# Nanobody design review: Leucine rich repeat containing 40

Target, Leucine rich repeat containing 40 (Bilateria; possibly a single domain): MKNLGKLRSIVLNCNRFRSFPEVLYHMVSLETIMLGNNQVDGLDPSGLMRLRSLSTLDLSNNDVLKVPPELGLCTSLRCLSLEGNPFRAPRAAIVAKGTDAVMEYLRSRIPA

Starting nanobody, numbered sequentially rather than by an antibody scheme: EVQLVESGGGLVQAGGSLRLSCVASGITIGNNLMAWYRQPPGNERDWVATIEGDMTDYADSVKGRFTVSRDNAKNTLYLQMNSLEPEDTATYYCWDVQNNIWGQGTLVTVSS

Folding the sequences together gives this model.
């Protein structure tokens, strides 16, 4: 028996993480990461791309200063929550349109 | 007052074994997501092992040599380290990721 998918969801909301918890980049079976209401200041797109099953990422109400355009290459993402962060791009109007709009915007910003 | 206290470090010859303990007080570790990290002298902390419930994972450099486990009756996380190499020399830290609490570390020195 193998419930080995038990590490598919992790809830770390309302903690004092100042950076994306590095251990999560090693947990390749994750589908859902909830990190709302922390102090996370950045993302590593190459680390996130190792999480090939990741469909939901909540980074609402954090301190993310820049959303790397390469995040748009994380094609498994279906729900990306970025509201309440200080980054200037994507603009709030794009964020309000939802995950597909954000991911399309980010992919358009990857240098050719 | 919540804390994790590592112990069991020391000087050991290459090829030897050590078992590290991480005793929690003020919290129950239960099935929490926990990790071992190590910081070699003059370097950044590196991931060693993760445990959540009964699921474990290891860095490639320690697979087959190290085993993470826990004993909930003793509120303790263990790291069994076998076939130690000089490159395993580091301060080893226990991290309760769920609660974002780090221990103070225990030094392991592996001599050739």
């Amino acid at each position: 028996m193998k419930n080995l998918g038990k590490l598919r969801s992790i809830v770390l909301n309302c903690n004092r993480f100042r950076s994306f918890p590095e251990v999560l980049y090693h947990m390749v079976s994750l589908e859902t990461i909830m990190l709302g209401n922390n102090q996370v200041d950045g993302l590593d797109p190459s680390g996130l791309m190792r999480l090939r099953s990741l469909s939901t990422l909540d980074l609402s109400n954090n301190d993310v200063l820049k959303v790397p355009p390469e995040l748009g290459l994380c094609t498994s993402l279906r729900c990306l929550s970025l509201e309440g962060n200080p980054f200037r791009a994507p603009r709030a109007a794009i964020v309000a349109k939802g995950t597909d709009a954000v991911m399309e915007y980010l992919r358009s910003r990857i240098p050719a | 007052e919540v804390q994790l206290v590592e112990s069991g470090g020391g000087l050991v010859q290459a090829g030897g074994s050590l078992r590290l303990s991480c005793v929690a007080s003020g919290i129950t570790i239960g099935n929490n997501l926990m990790a071992w990290y190590r910081q070699p002298p003059g370097n950044e902390r590196d991931w060693v092992a993760t445990i959540e419930g009964d699921m474990t994972d290891y860095a490639d450099s320690v697979k087959g040599r190290f085993t993470v486990s826990r004993d909930n009756a003793k509120n303790t996380l263990y790291l069994q380290m076998n076939s130690l190499e000089p490159e395993d020399t580091a301060t080893y830290y226990c991290w309760d990721v769920q609660n974002n609490i780090w221990g103070q570390g225990t030094l392991v020195t592996v001599s050739s």

All structures and binding effects here are computed predictions, not measurements.

## 1. L33→Y

The L33→Y variant is predicted to lose much of its affinity. In the starting binder, L33 of CDR1 lies against the target's I10 and M27. With tyrosine there, no reliable binding pose emerges. Its larger ring and polar hydroxyl may suit this hydrophobic spot poorly.

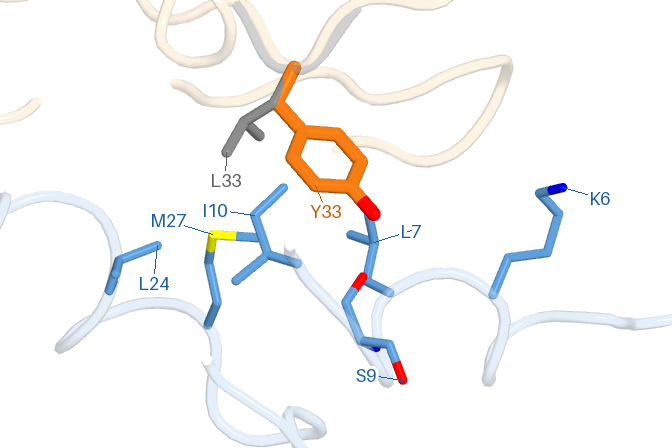
L33→Y on the earlier pose near target I10, L24 and M27, with the old side chain gray, the new one orange and target residues blue. Only one of the repeated predictions is pictured each time, with dashes for its possible hydrogen bonds; the text follows the consensus of the predictions, so the two can differ.

## 2. L33→I, D57→E, N100→S

With L33→I, D57→E and N100→S, predicted binding suffers badly. Besides altering position 33, the set lengthens a CDR2 residue that only grazes target H26 and shortens a CDR3 residue resting on target F17. The variant has no dependable pose, and this result alone cannot single out a cause.

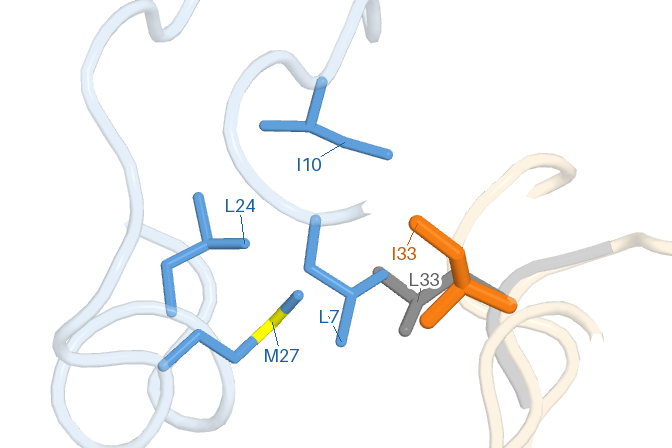
L33→I on the earlier pose, beside target L7, I10, L24 and M27.

## 3. L33→A

For L33→A, expected affinity is much worse. Alanine probably cannot reach target I10 and M27 as leucine does, and the complex is no longer modelled with confidence.

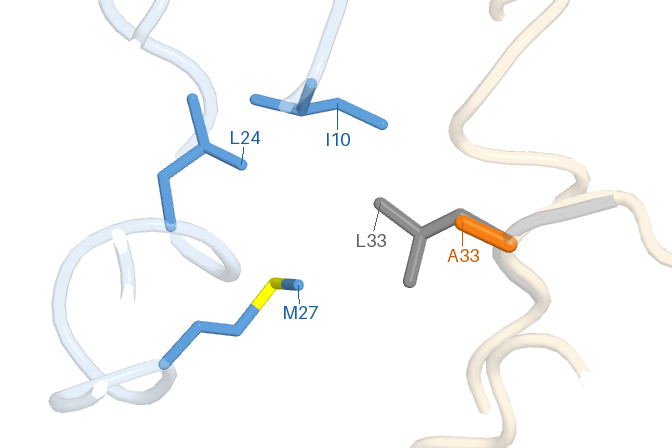
L33→A on the earlier pose, beside target I10, L24 and M27.

## 4. L33→I

L33→I alone falls far below the running best in predicted binding, again without a settled pose. It could therefore account for variant 2 by itself. Isoleucine matches leucine in size but branches closer to the backbone, suggesting that shape matters against target I10 and M27.

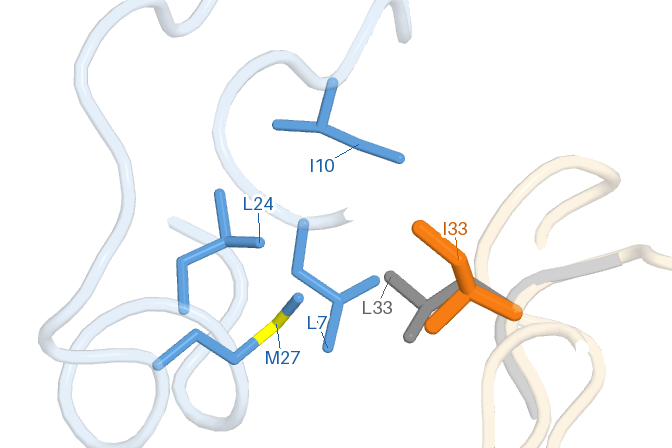
L33→I on the earlier pose, with target L7, I10, L24 and M27.

## 5. E52→Y, D54→S, N100→D

The E52→Y, D54→S, N100→D variant gains predicted affinity and becomes the running best. In CDR2, E52 lay against target L7. Y52 also covers I10 and hydrogen-bonds to the V11 backbone. Removing a charge from this hydrophobic surface plausibly helps, though the mutations are not separated. Position 54 makes no lasting contact either way, and D100 lets go of target F17.

The pose shifts. Binder L33 trades target M27 for L12, W95 leaves P21, and Y37 packs against E22 but loses its hydrogen bond to the V23 backbone. Binder K63 also nears the like-charged target K6.

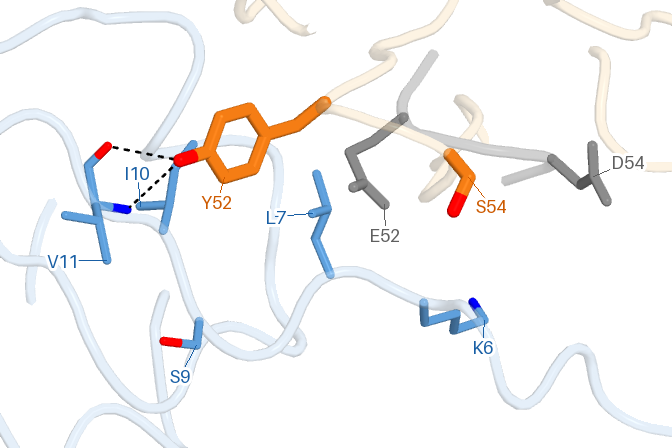
E52→Y and D54→S, with target K6, L7, S9, I10 and V11.

## 6. A35→S, T50→M, D57→R

On A35→S, T50→M and D57→R, computed binding suffers heavily. Binder T50 was resting on target M27, while A35 brushed V23 and D57 brushed K6, M27 and V28. No credible pose remains. Arginine near target K6 could be repulsive, but the three effects cannot be disentangled.

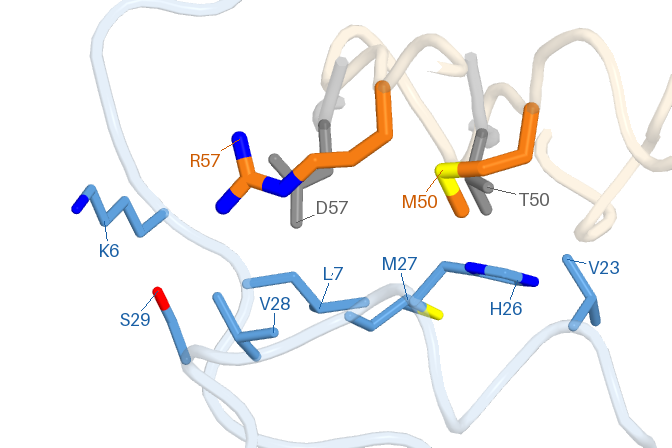
T50→M and D57→R, with target K6, V23, H26 and M27.

## 7. G53→Y, S54→D, T56→A

With G53→Y, S54→D and T56→A, predicted affinity improves, and all three CDR2 mutations carry forward. Position 53 has no stable contact before or after. The restored D54 just reaches target L4, and A56, like threonine, only skims the region around target G5 and L7. Elsewhere, binder Q98 gains packing on target L12. These small differences do not clearly explain the gain.

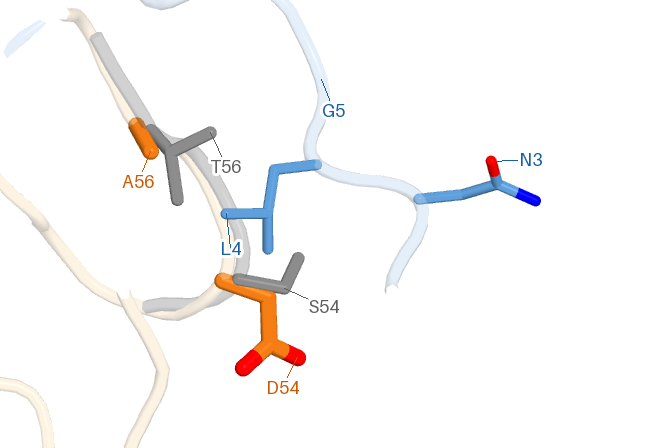
T56→A and S54→D, with target N3, L4 and G5.

## 8. T50→Y

T50→Y outperforms the running best in predicted binding and replaces it. Both residues sit on target V23 and M27, but the aromatic ring probably covers these nonpolar side chains more fully.

As the pose shifts, binder L33 regains target M27 and Y37 recovers its hydrogen bond to the V23 backbone. Binder Y52 moves its backbone partner from target V11 to K6, and Q98 leaves L12. The gain belongs to this one mutation, though it may come partly through the reseating.

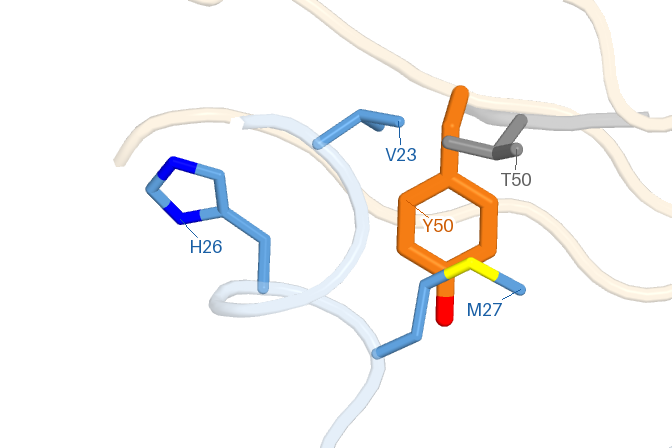
T50→Y, with target V23, H26 and M27.

## 9. W95→I

The W95→I variant is expected to lose affinity sharply. The CDR3 tryptophan lies across target P21 and V23, whereas isoleucine holds no consistent contact. Binder Y37 also loses its packing on V23, and Y52 its hydrogen bonds to the target's K6 and S9 backbones, although Q98 regains L12. The broad indole ring appears to brace the interface beyond its own contacts.

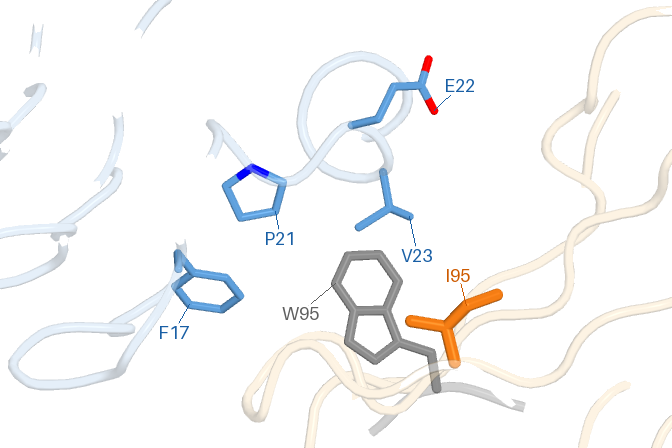
W95→I, with target F17, P21, E22 and V23.

## 10. A35→D, V97→T, Q98→H

Under A35→D, V97→T and Q98→H, modelled binding suffers severely, and the pose becomes uncertain. Binder A35 and V97 both adjoined target V23, so the set brings a charge and a hydroxyl toward a nonpolar side chain. It also replaces the glutamine that hydrogen-bonded to the target's V11 backbone. Any of these could contribute.

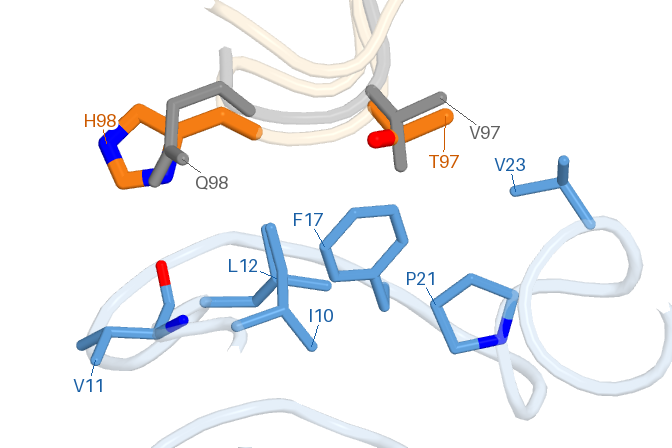
Q98→H and V97→T on the earlier pose, with target V11, F17 and V23.

## 11. Y50→D, Y53→L, D100→Y

For Y50→D, Y53→L and D100→Y, predicted affinity worsens greatly, with no trustworthy pose. In the running best, binder Y50 covers target V23 and M27, Y53 has settled against K6 and L7, and D100 against F17. A carboxylate on the hydrophobic V23 and M27 is a likely liability, though it is not tested alone.

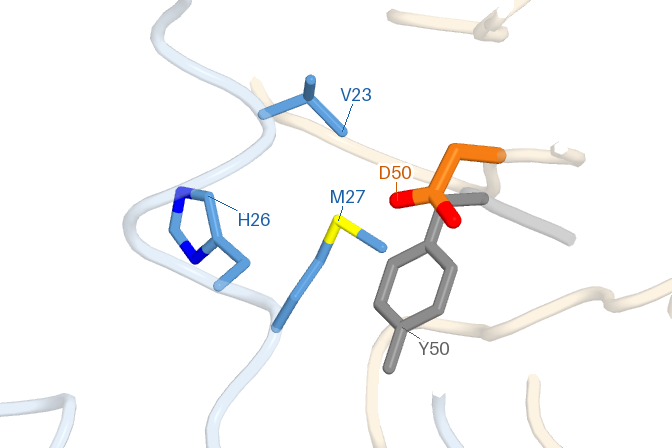
Y50→D, with target V23, H26 and M27.

## 12. L33→I, Y52→F, V97→L

The set L33→I, Y52→F, V97→L trails the running best by a wide margin in predicted binding. Here I33 does pack, on target I10, V23 and M27. F52 keeps only L7, giving up I10, M27 and the hydrogen bonds to the K6 and S9 backbones. L97 leaves target V23 for L12, F17 and P21.

Binder Y37 shifts its packing from target V23 to E22, Y53 leaves L7, and Q98 loses its bond to V11. The new hydrophobic contacts do not seem to compensate, and L33→I is already suspect from variant 4.

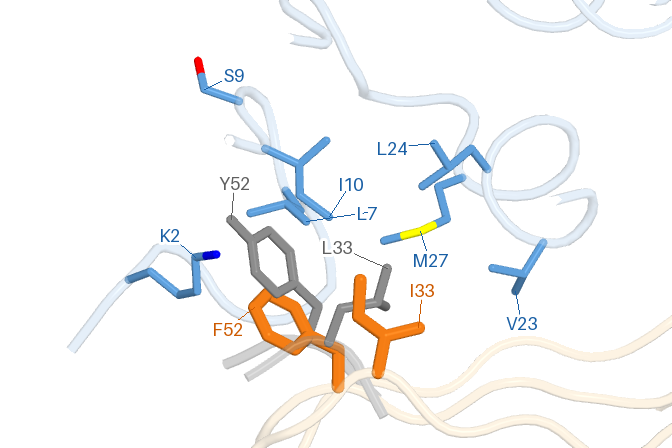
Y52→F and L33→I, with target L7, S9, I10, V23 and M27.

## 13. Y50→R, Y53→E, N99→F

The Y50→R, Y53→E, N99→F variant shows a steep loss of predicted affinity and no convincing pose. Charged residues replace the rings that covered target V23, M27, K6 and L7, while binder N99 had no regular contact. Together with variant 11, this hints that position 50 dislikes either charge, although both sets also remove Y53.

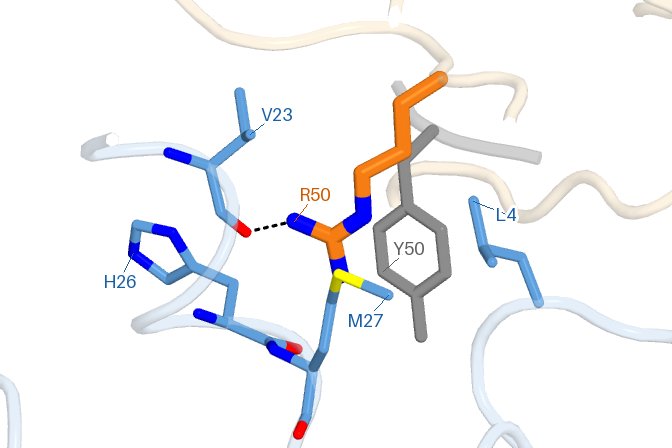
Y50→R, with target L4, V23, H26 and M27.

## 14. L33→F, Y50→T

With L33→F and Y50→T, predicted binding suffers. The pose moves, placing F33 on target I10, L12, V23 and L24, and T50 on L4 and V23. Neither retains M27. Binder Y52 exchanges target L7 and its K6 hydrogen bond for L4 and L12, D54 forms a backbone hydrogen bond with K2, and Y37 loses its bond to V23. Undoing variant 8 may explain the decline, so the effect of phenylalanine remains unclear.

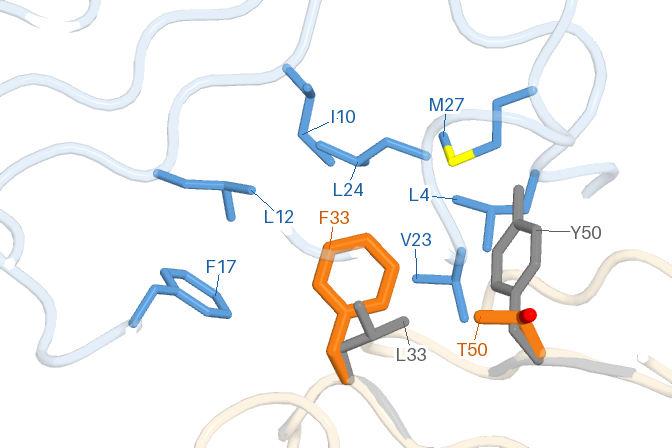
L33→F and Y50→T, with the old binder laid onto the new pose near target I10, L12, V23 and M27.

## 15. Y52→L, D100→N

With Y52→L and D100→N, expected affinity improves, giving a new running best. L52 touches only target L7, dropping tyrosine's packing on I10 and M27 and both hydrogen bonds. The restored N100 rests on target F17 as aspartate did, and binder Q98 gains a backbone hydrogen bond to N15.

A neutral residue beside F17 may help, but neither mutation is isolated. The Y52 hydrogen bonds appear dispensable, so their loss need not explain variant 12.

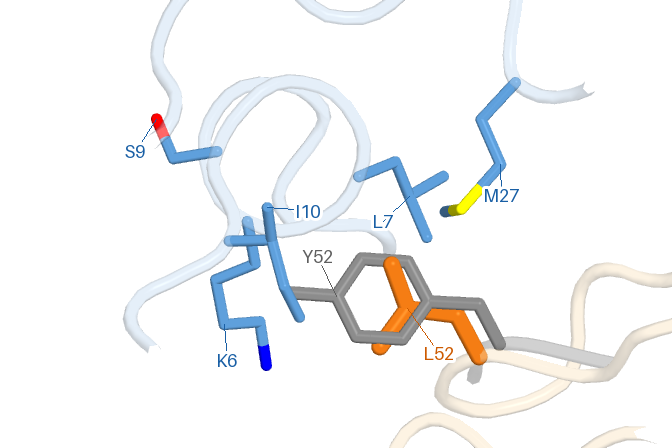
Y52→L, with target K6, L7, S9, I10 and M27.

## 16. W95→V

W95→V heavily underperforms the running best in predicted binding, leaving no well-defined pose. Tryptophan here spans target F17, P21 and V23. Valine, like isoleucine, is hydrophobic but probably too small to bridge them.

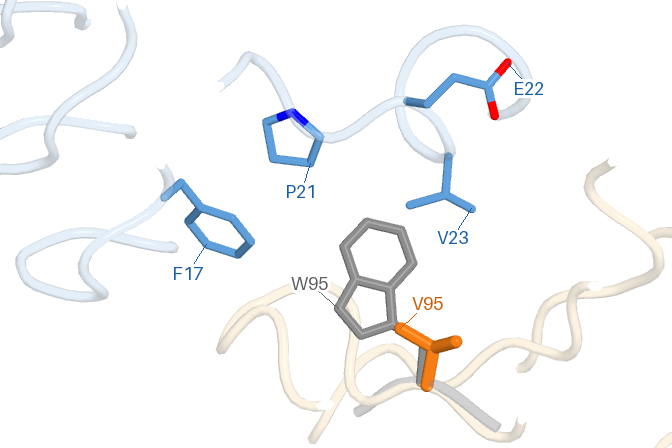
W95→V on the earlier pose, with target F17, P21, E22 and V23.

## The best design

Variant 15 is the best overall, with a confidently modelled interface and far better predicted binding than the start. Its net mutations, all in CDR2, are T50→Y, E52→L, G53→Y and T56→A.

Final sequence: EVQLVESGGGLVQAGGSLRLSCVASGITIGNNLMAWYRQPPGNERDWVAYILYDMADYADSVKGRFTVSRDNAKNTLYLQMNSLEPEDTATYYCWDVQNNIWGQGTLVTVSS

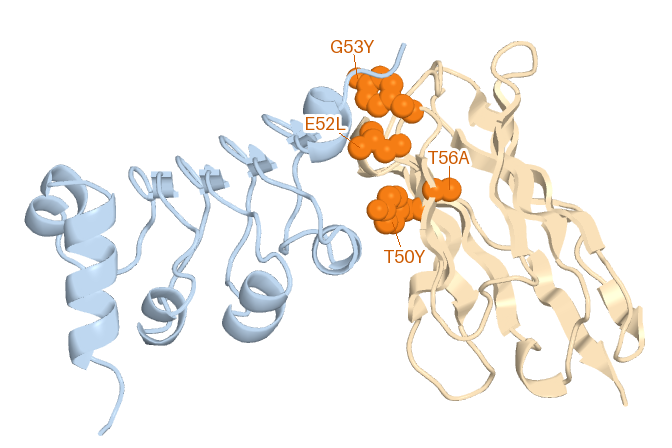
The final complex, with the target pale blue, the binder pale orange and side chains that differ from the start as orange spheres.

## What the predictions favor

The predictions favor well-fitted nonpolar coverage of the target's L7, I10, F17, P21, V23 and M27. Single mutations give the firmest evidence: the binder does best with leucine at 33 against I10 and M27, tyrosine at 50 over V23 and M27, and tryptophan at 95 across F17, P21 and V23.

With support only from combined mutations, they favor binder L52 on target L7, Y53 on K6 and L7, V97 on V23, N100 on F17, and Q98 hydrogen-bonding to V11 and N15. Never varied, binder M55 packs on target L7, framework W47 on H26, and framework Y37 hydrogen-bonds to E22 and the V23 backbone.

The predictions disfavor shrinking W95, replacing L33 even with isoleucine and, more tentatively, placing charged or small polar residues near target V23 and M27. Additional contacts alone do not make for better predicted binding.